Researcher: How can a nanobody grip a surface where basic and acidic side chains lie close together? That is the problem at this site on an XRE family transcriptional regulator from Bacillales.

The target is: MARTVVSRVGEILKRRGMTQLQLAEKTELRPSTISEIVRDSRTVINKEHLAKIADALEIDDISELIILEKE

The starting binder is: EVQLVESGGGVVQPGRSLRLSCAASGFTISSAFMHWVRQAPGKGLEWIGYISRKGYTNYNPSLKSLVTISRDDSTNTLYLQMNSLRAEDTAIYYCAKGRPGLGGSVYIDDFEYWGKGTLVTVSS

A model of the two together, with the target as the first chain:
């Protein structure tokens, strides 16, 4: 069974009652960058972007932002 | 041992303001997301809002204009300021400590410690 790396940022935004636009403003990232991360639309993730997101969401554990899933 | 003790409840006239306190012990209040929740008679729990570890606030949209959450790190105390109180604001008010990790959840099932609550009665 193959493992996939998936973003949990969309789940966190829902749990926080926060929009992608609000996260983009707080991180100073483009809304399109946030959307790509939430949708897992690319196979490459910028570590600096993850750090800014973790900072804005006050998250200390990377496994809250990305996780392995079985297909 | 984590403890949360709410105070400041009581009977208040409509239109008045009231500030509730939540004294925390067993942890540093700024180390967690801290929440306020209320339960009106015969109703379910209603999330009011939180203050994050860094001091950012987030509120239930239906209550945003009526409430302000703050904290005082020197006394380890959380506050809820309520303005223009109405009869429908009669409820037991609880403070709660968010769970480590995703502590900023707005879902009350994710909170790890609760106070016993303080009753606010708005009599008209």
């Amino acid at each position: 069974m193959a493992r996939t790396v998936v973003s949990r940022v969309g789940e966190i935004l829902k749990r926080r009652g926060m929009t992608q636009l609000q996260l983009a403003e707080k991180t100073e990232l483009r809304p399109s960058t946030i959307s790509e991360i939430v949708r897992d639309s690319r196979t490459v993730i910028n570590k600096e972007h993850l750090a800014k997101i973790a900072d804005a969401l006050e998250i200390d554990d990377i496994s809250e932002l990305i996780i392995l899933e079985k297909e | 041992e984590v403890q949360l003790v709410e105070s400041g409840g009581g009977v208040v006239q409509p239109g008045r303001s009231l500030r509730l306190s939540c004294a925390a012990s067993g942890f540093t209040i700024s180390s967690a997301f801290m929440h306020w929740v209320r339960q009106a008679p015969g109703k379910g729990l209603e999330w009011i809002g939180y203050i994050s570890r860094k001091g950012y606030t987030n509120y239930n949209p239906s209550l945003k204009s009526l409430v302000t959450i703050s904290r005082d790190d020197s006394t380890n105390t959380l506050y809820l300021q309520m303005n223009s109180l109405r009869a429908e604001d009669t409820a037991i008010y609880y403070c709660a400590k968010g769970r480590p990790g995703l502590g900023g959840s707005v879902y009350i099932d994710d909170f790890e410690y609760w106070g016993k609550g303080t009753l606010v009665t708005v009599s008209s």

Modeller: It must accommodate target Arg15 and Arg16 alongside Asp55, Glu58 and Asp60. The structures, and the effect of each replacement, are computed rather than measured. Numbering runs sequentially along each chain, without an antibody scheme. Each mutant is built on and compared with the reference, the best design so far.

Researcher: What does G101K do in CDR3?

Modeller: Predicted affinity is lower. Gly101 only grazes target Glu64, and although lysine could complement that acid, the mutant cannot be placed reliably.

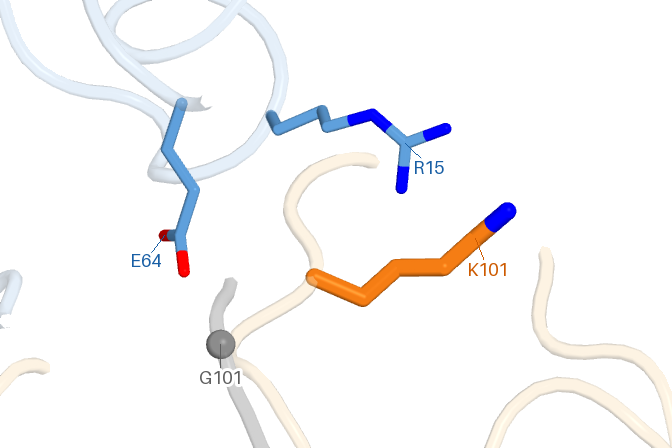
G101K overlaid on the reference pose near target Arg15 and Glu64, with the old residue gray, the new orange and the target blue. Here and below, any dashes link polar atoms that lie close in one sampled model; some don't hold up in repeat predictions, and the text doesn't count them.

Researcher: And S105Q, in the same loop?

Modeller: It lowers predicted affinity. Ser105 brushes target Arg15 and Arg16. Glutamine's position is uncertain, so crowding is only a guess.

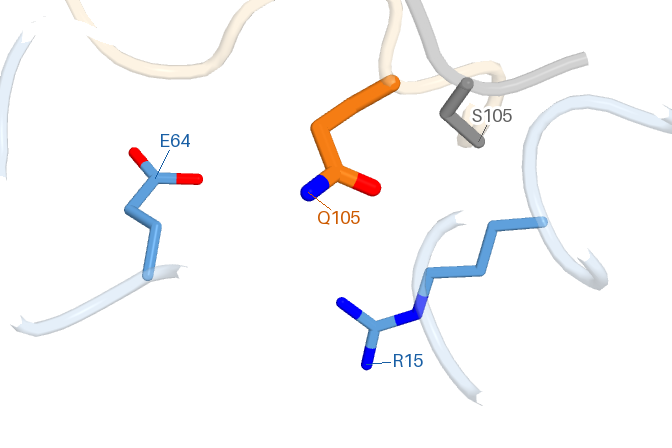
S105Q with target Arg15 and Glu64.

Researcher: What about nearby L102M?

Modeller: Predicted affinity is about the same, so leucine stays. It skims target Arg15 and Glu64, while the more flexible methionine rests against Arg15 without evident benefit.

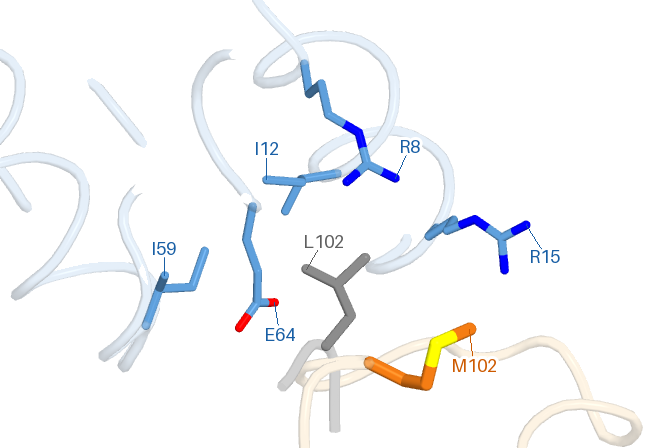
L102M with target Arg8, Ile12, Arg15, Ile59 and Glu64.

Researcher: Suppose F33Y in CDR1 accompanies Y56F in CDR2?

Modeller: The pair has lower predicted affinity. Phe33 lies against target Arg16 and Glu58, and Tyr56 against target Lys26. One ring gains a hydroxyl and the other loses one, but the new pose is unclear and their effects are inseparable.

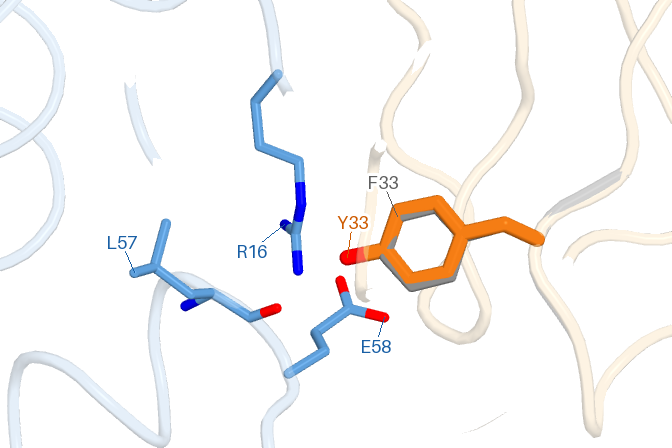
F33Y overlaid on the reference pose near target Arg16, Leu57 and Glu58.

Researcher: And K54Y in CDR2 with G101N?

Modeller: Predicted affinity hardly moves, and neither is kept. Lys54 makes a salt bridge to target Asp55 and hydrogen bonds with Asp55 and Glu58. Tyrosine lacks that charge, and without a dependable pose the tolerance is unexplained.

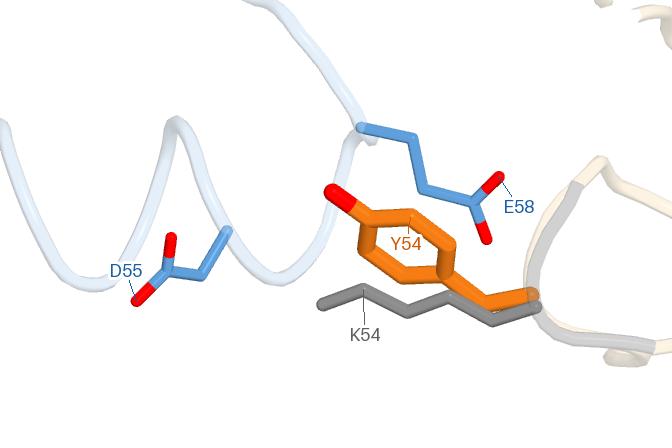
K54Y with target Asp55 and Glu58.

Researcher: How does S105E fare?

Modeller: Predicted affinity drops, despite the positive charges of target Arg15 and Arg16 nearby. The new contacts are uncertain, but the glutamine and glutamate results together suggest this position prefers something small.

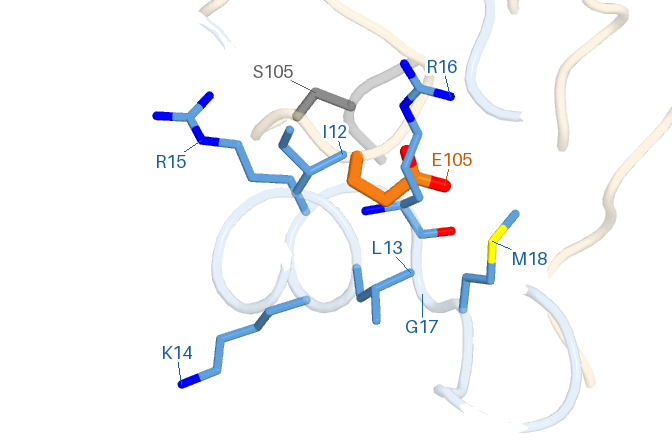
S105E overlaid on the reference pose beside target Ile12 through Met18.

Researcher: What happens with R53V in CDR2?

Modeller: Predicted affinity is lower. Arg53 forms salt bridges with target Glu58 and Asp60, and also hydrogen bonds with Glu58. Valine's placement is unresolved, but its lack of reach and charge probably matters.

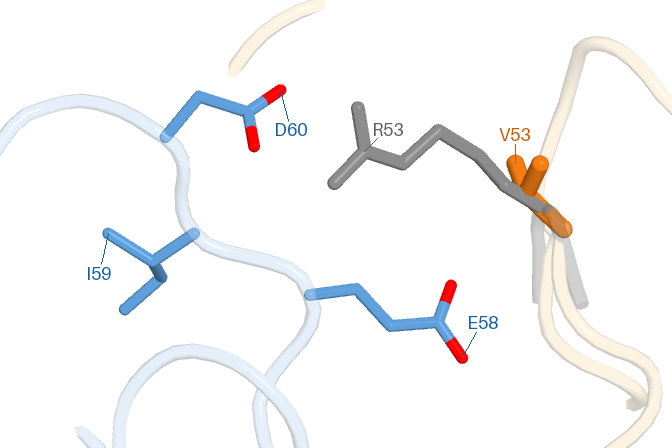
R53V with target Glu58, Ile59 and Asp60.

Researcher: What about K54R together with D110E in CDR3?

Modeller: Predicted affinity is higher, making this the reference. Both keep their charge and extend their reach. Arg54 retains lysine's contacts, Glu110 retains a salt bridge to target Arg15, and binder Phe33 eases off target Glu58. These contacts don't explain the gain, and neither replacement can be credited alone.

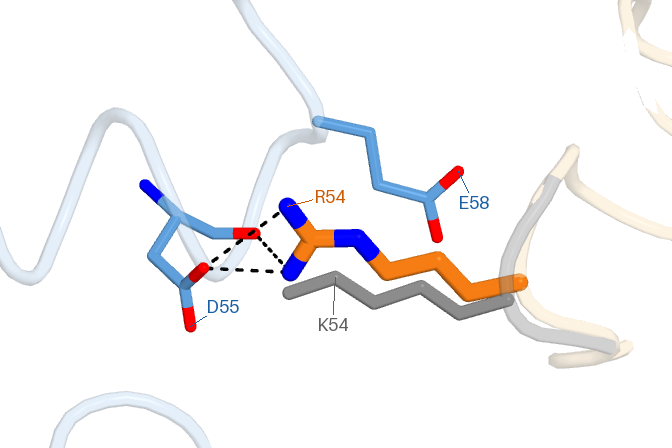
K54R with target Asp55 and Glu58.

Researcher: And F33R with Y107F in CDR3?

Modeller: Predicted affinity is far lower. In the reference, Phe33 leans on target Arg16 and Tyr107 on target Arg15. Repulsion between the new arginine and Arg16 is plausible, but the pose is unreliable and the missing hydroxyl could contribute.

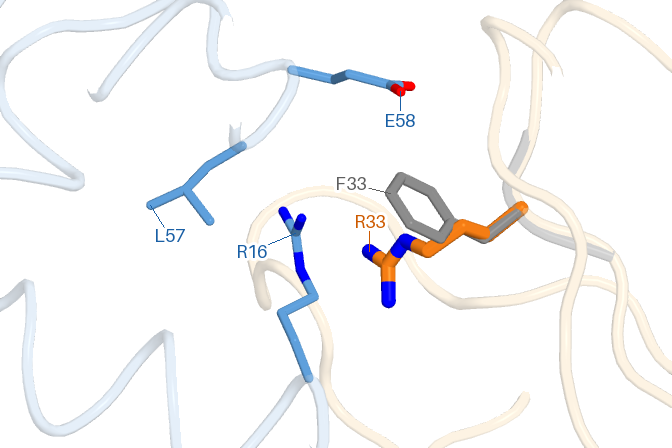
F33R overlaid on the reference pose near target Arg16, Leu57 and Glu58.

Researcher: What does Y107E do?

Modeller: It gives lower predicted affinity, with no trustworthy geometry. Tyrosine's broad ring may suit target Arg15 better than an opposite charge does.

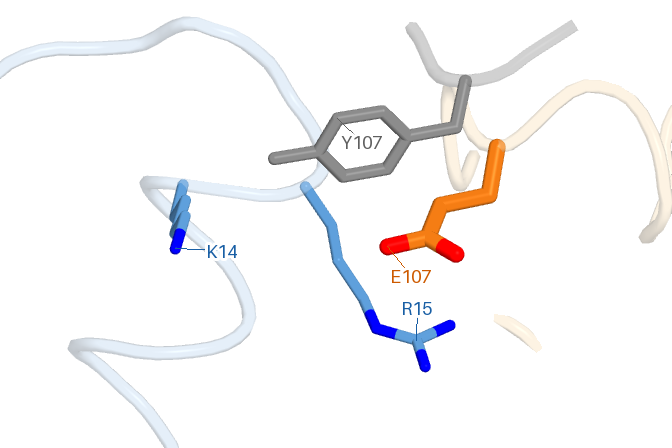
Y107E with target Lys14 and Arg15.

Researcher: How does G101K behave on this reference?

Modeller: Predicted affinity is much lower. Glycine's faint contact with target Glu64 gives way to an undetermined arrangement, with no evidence of a salt bridge.

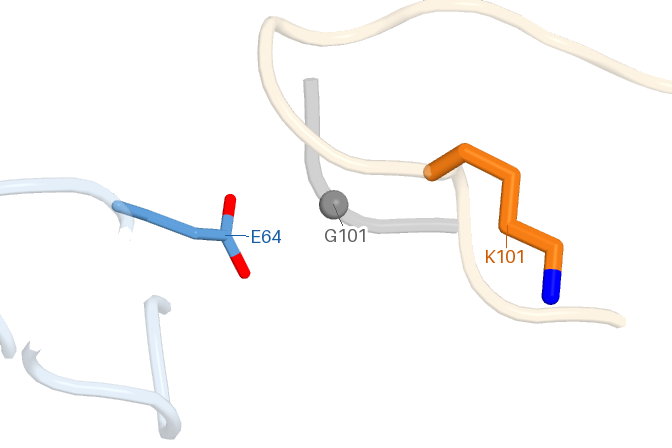
G101K with target Glu64.

Researcher: And Y50W in CDR2?

Modeller: Predicted affinity is far higher, and this mutant becomes the reference. Tyr50 scarcely reaches target Arg16, whereas tryptophan hydrogen bonds to its backbone and nestles against both Arg16 and Met18. The larger ring, with its NH donor, appears to fill underused space, outweighing the loss of binder Arg53's salt bridge to target Asp60.

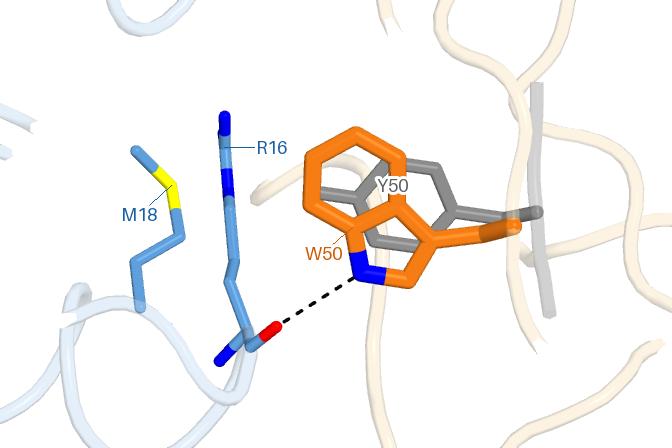
Y50W with target Arg16 and Met18.

Researcher: With Trp50 present, what does G101K do?

Modeller: Predicted affinity again falls steeply. Glycine still just reaches target Glu64, and lysine has no reliable placement. The loop may need glycine's compactness or flexibility, though asparagine is tolerated alongside K54Y, so lysine's length or charge is a safer inference.

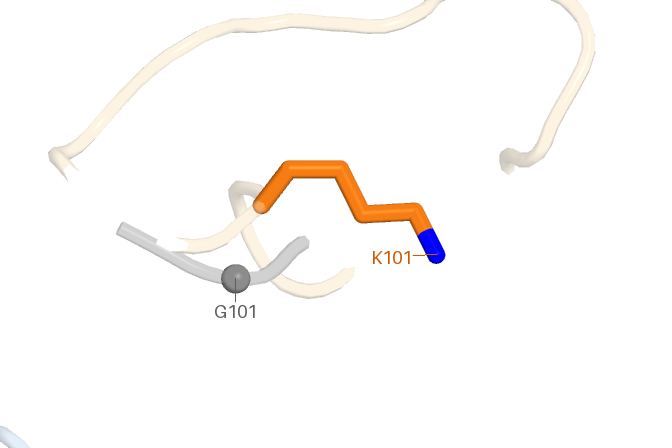
G101K, with no target residue close enough to draw.

Researcher: What about V106I in CDR3?

Modeller: Predicted affinity is essentially unchanged, and valine stays. Both make a backbone-to-backbone hydrogen bond with target Arg15 and sit against Arg16. Isoleucine also reaches target Gly17, which seems to add little.

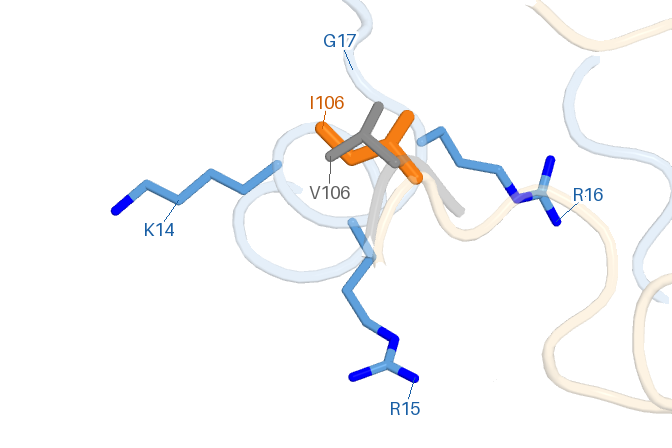
V106I with target Lys14, Arg15, Arg16 and Gly17.

Researcher: And the reversal R54K?

Modeller: It leaves predicted affinity similar, so Arg54 remains. Lysine loses the salt bridge to target Asp55 but keeps the hydrogen bonds and the contact with Glu58, while binder Tyr56 settles against target Lys26. That bridge looks dispensable here.

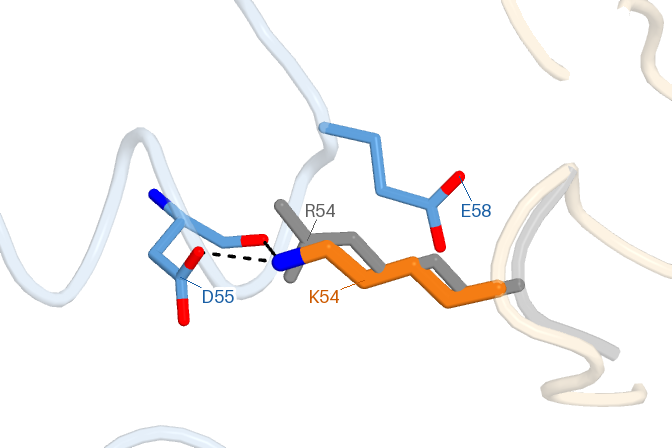
R54K with target Asp55 and Glu58.

Researcher: Suppose S52R in CDR2 comes with Y107H?

Modeller: Predicted affinity is sharply lower. Ser52 hydrogen bonds to target Glu58, and Tyr107 lies along target Arg15. Arginine may be too bulky, or histidine too small, but the mutant's pose is uncertain and neither is tested alone.

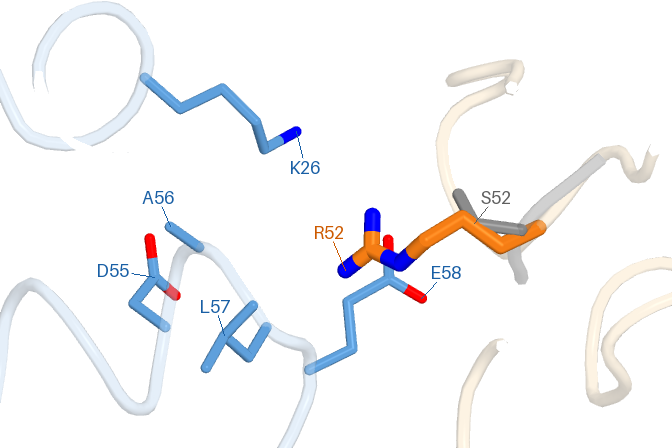
S52R overlaid on the reference pose near target Lys26 and Asp55 through Glu58.

Researcher: How does F33M fare?

Modeller: It has lower predicted affinity. Phe33 now only skirts target Arg16, Leu57 and Glu58. Methionine presses against Arg16, and binder Arg53 regains its bridge to target Asp60, so the contacts don't account for the decline.

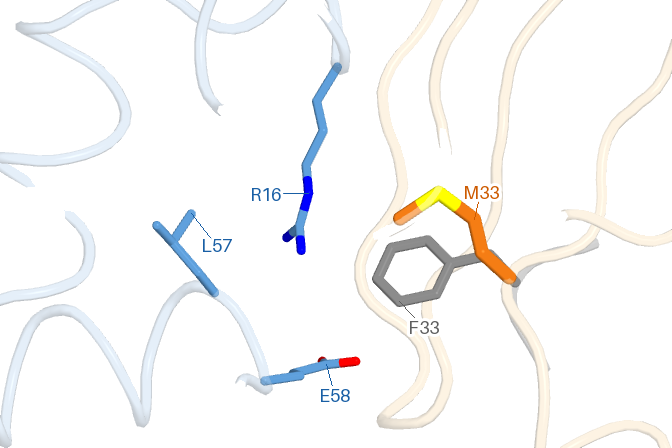
F33M with target Arg16, Leu57 and Glu58.

Researcher: And Y107W?

Modeller: Predicted affinity goes down. Both rings rest on target Arg15, leaving the cause unclear, though tyrosine's shape or hydroxyl may matter.

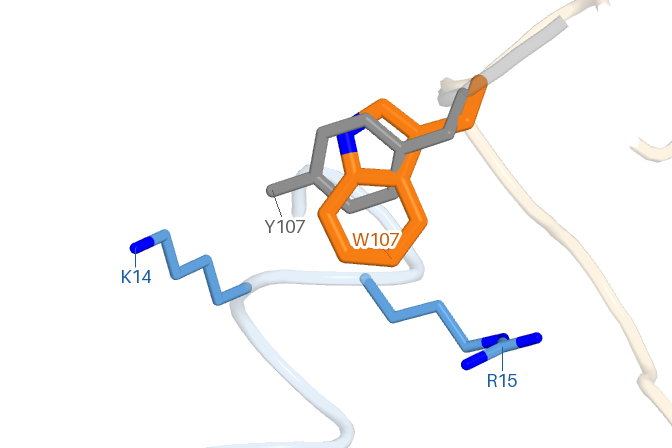
Y107W with target Lys14 and Arg15.

Researcher: What does E110Q do?

Modeller: Predicted affinity is higher, giving a new reference. Neutral glutamine gives up the salt bridge and only grazes target Arg15. However, binder Leu102 gains a backbone hydrogen bond to that arginine, and binder Ser105 closes against it. Removing the charge may let CDR3 fit around Arg15 better.

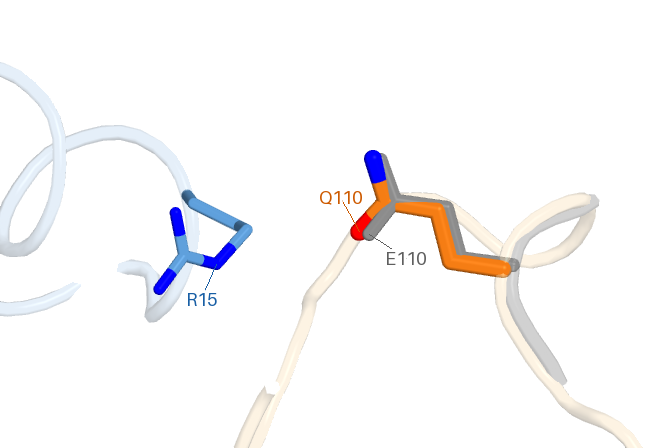
E110Q with target Arg15.

Researcher: Which design is best overall?

Modeller: The one carrying Y50W, K54R and D110Q relative to the start. Its predicted affinity is far higher than the starting binder's, with moderate confidence in the modelled interface.

Its sequence is: EVQLVESGGGVVQPGRSLRLSCAASGFTISSAFMHWVRQAPGKGLEWIGWISRRGYTNYNPSLKSLVTISRDDSTNTLYLQMNSLRAEDTAIYYCAKGRPGLGGSVYIDQFEYWGKGTLVTVSS

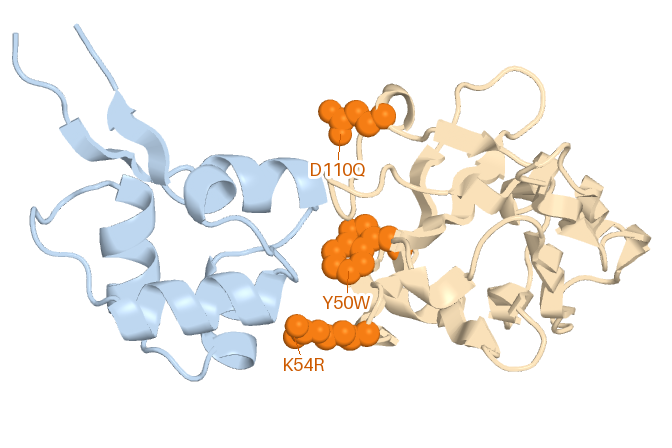
The whole final complex, with the target pale blue, the binder pale orange and side chains that differ from the start as orange spheres.

Researcher: So what does this target want from a binder?

Modeller: The predictions favor two anchors. Around target Glu58, they favor a small hydrogen-bonding Ser52 and a long, positive Arg53 on the binder, with arginine or lysine at binder position 54 reaching target Asp55.

Along target Arg15 to Met18, they favor close packing and backbone hydrogen bonds. Binder Trp50 supplies both, and binder Asn58 bonds to the backbone of target Arg16 and Gly17, as well as to Gln22. The binder's Phe33 spans both anchors, while its Leu102 backbone, small Ser105, valine or isoleucine at 106, and Tyr107 gather around target Arg15.

They argue against matching charges by proximity alone. On the binder, avoid glutamate at 105 or 107 and lysine at 101, and prefer neutral glutamine to glutamate at 110. Keep Phe33 and Tyr107, since every mutant that replaces either has lower predicted affinity.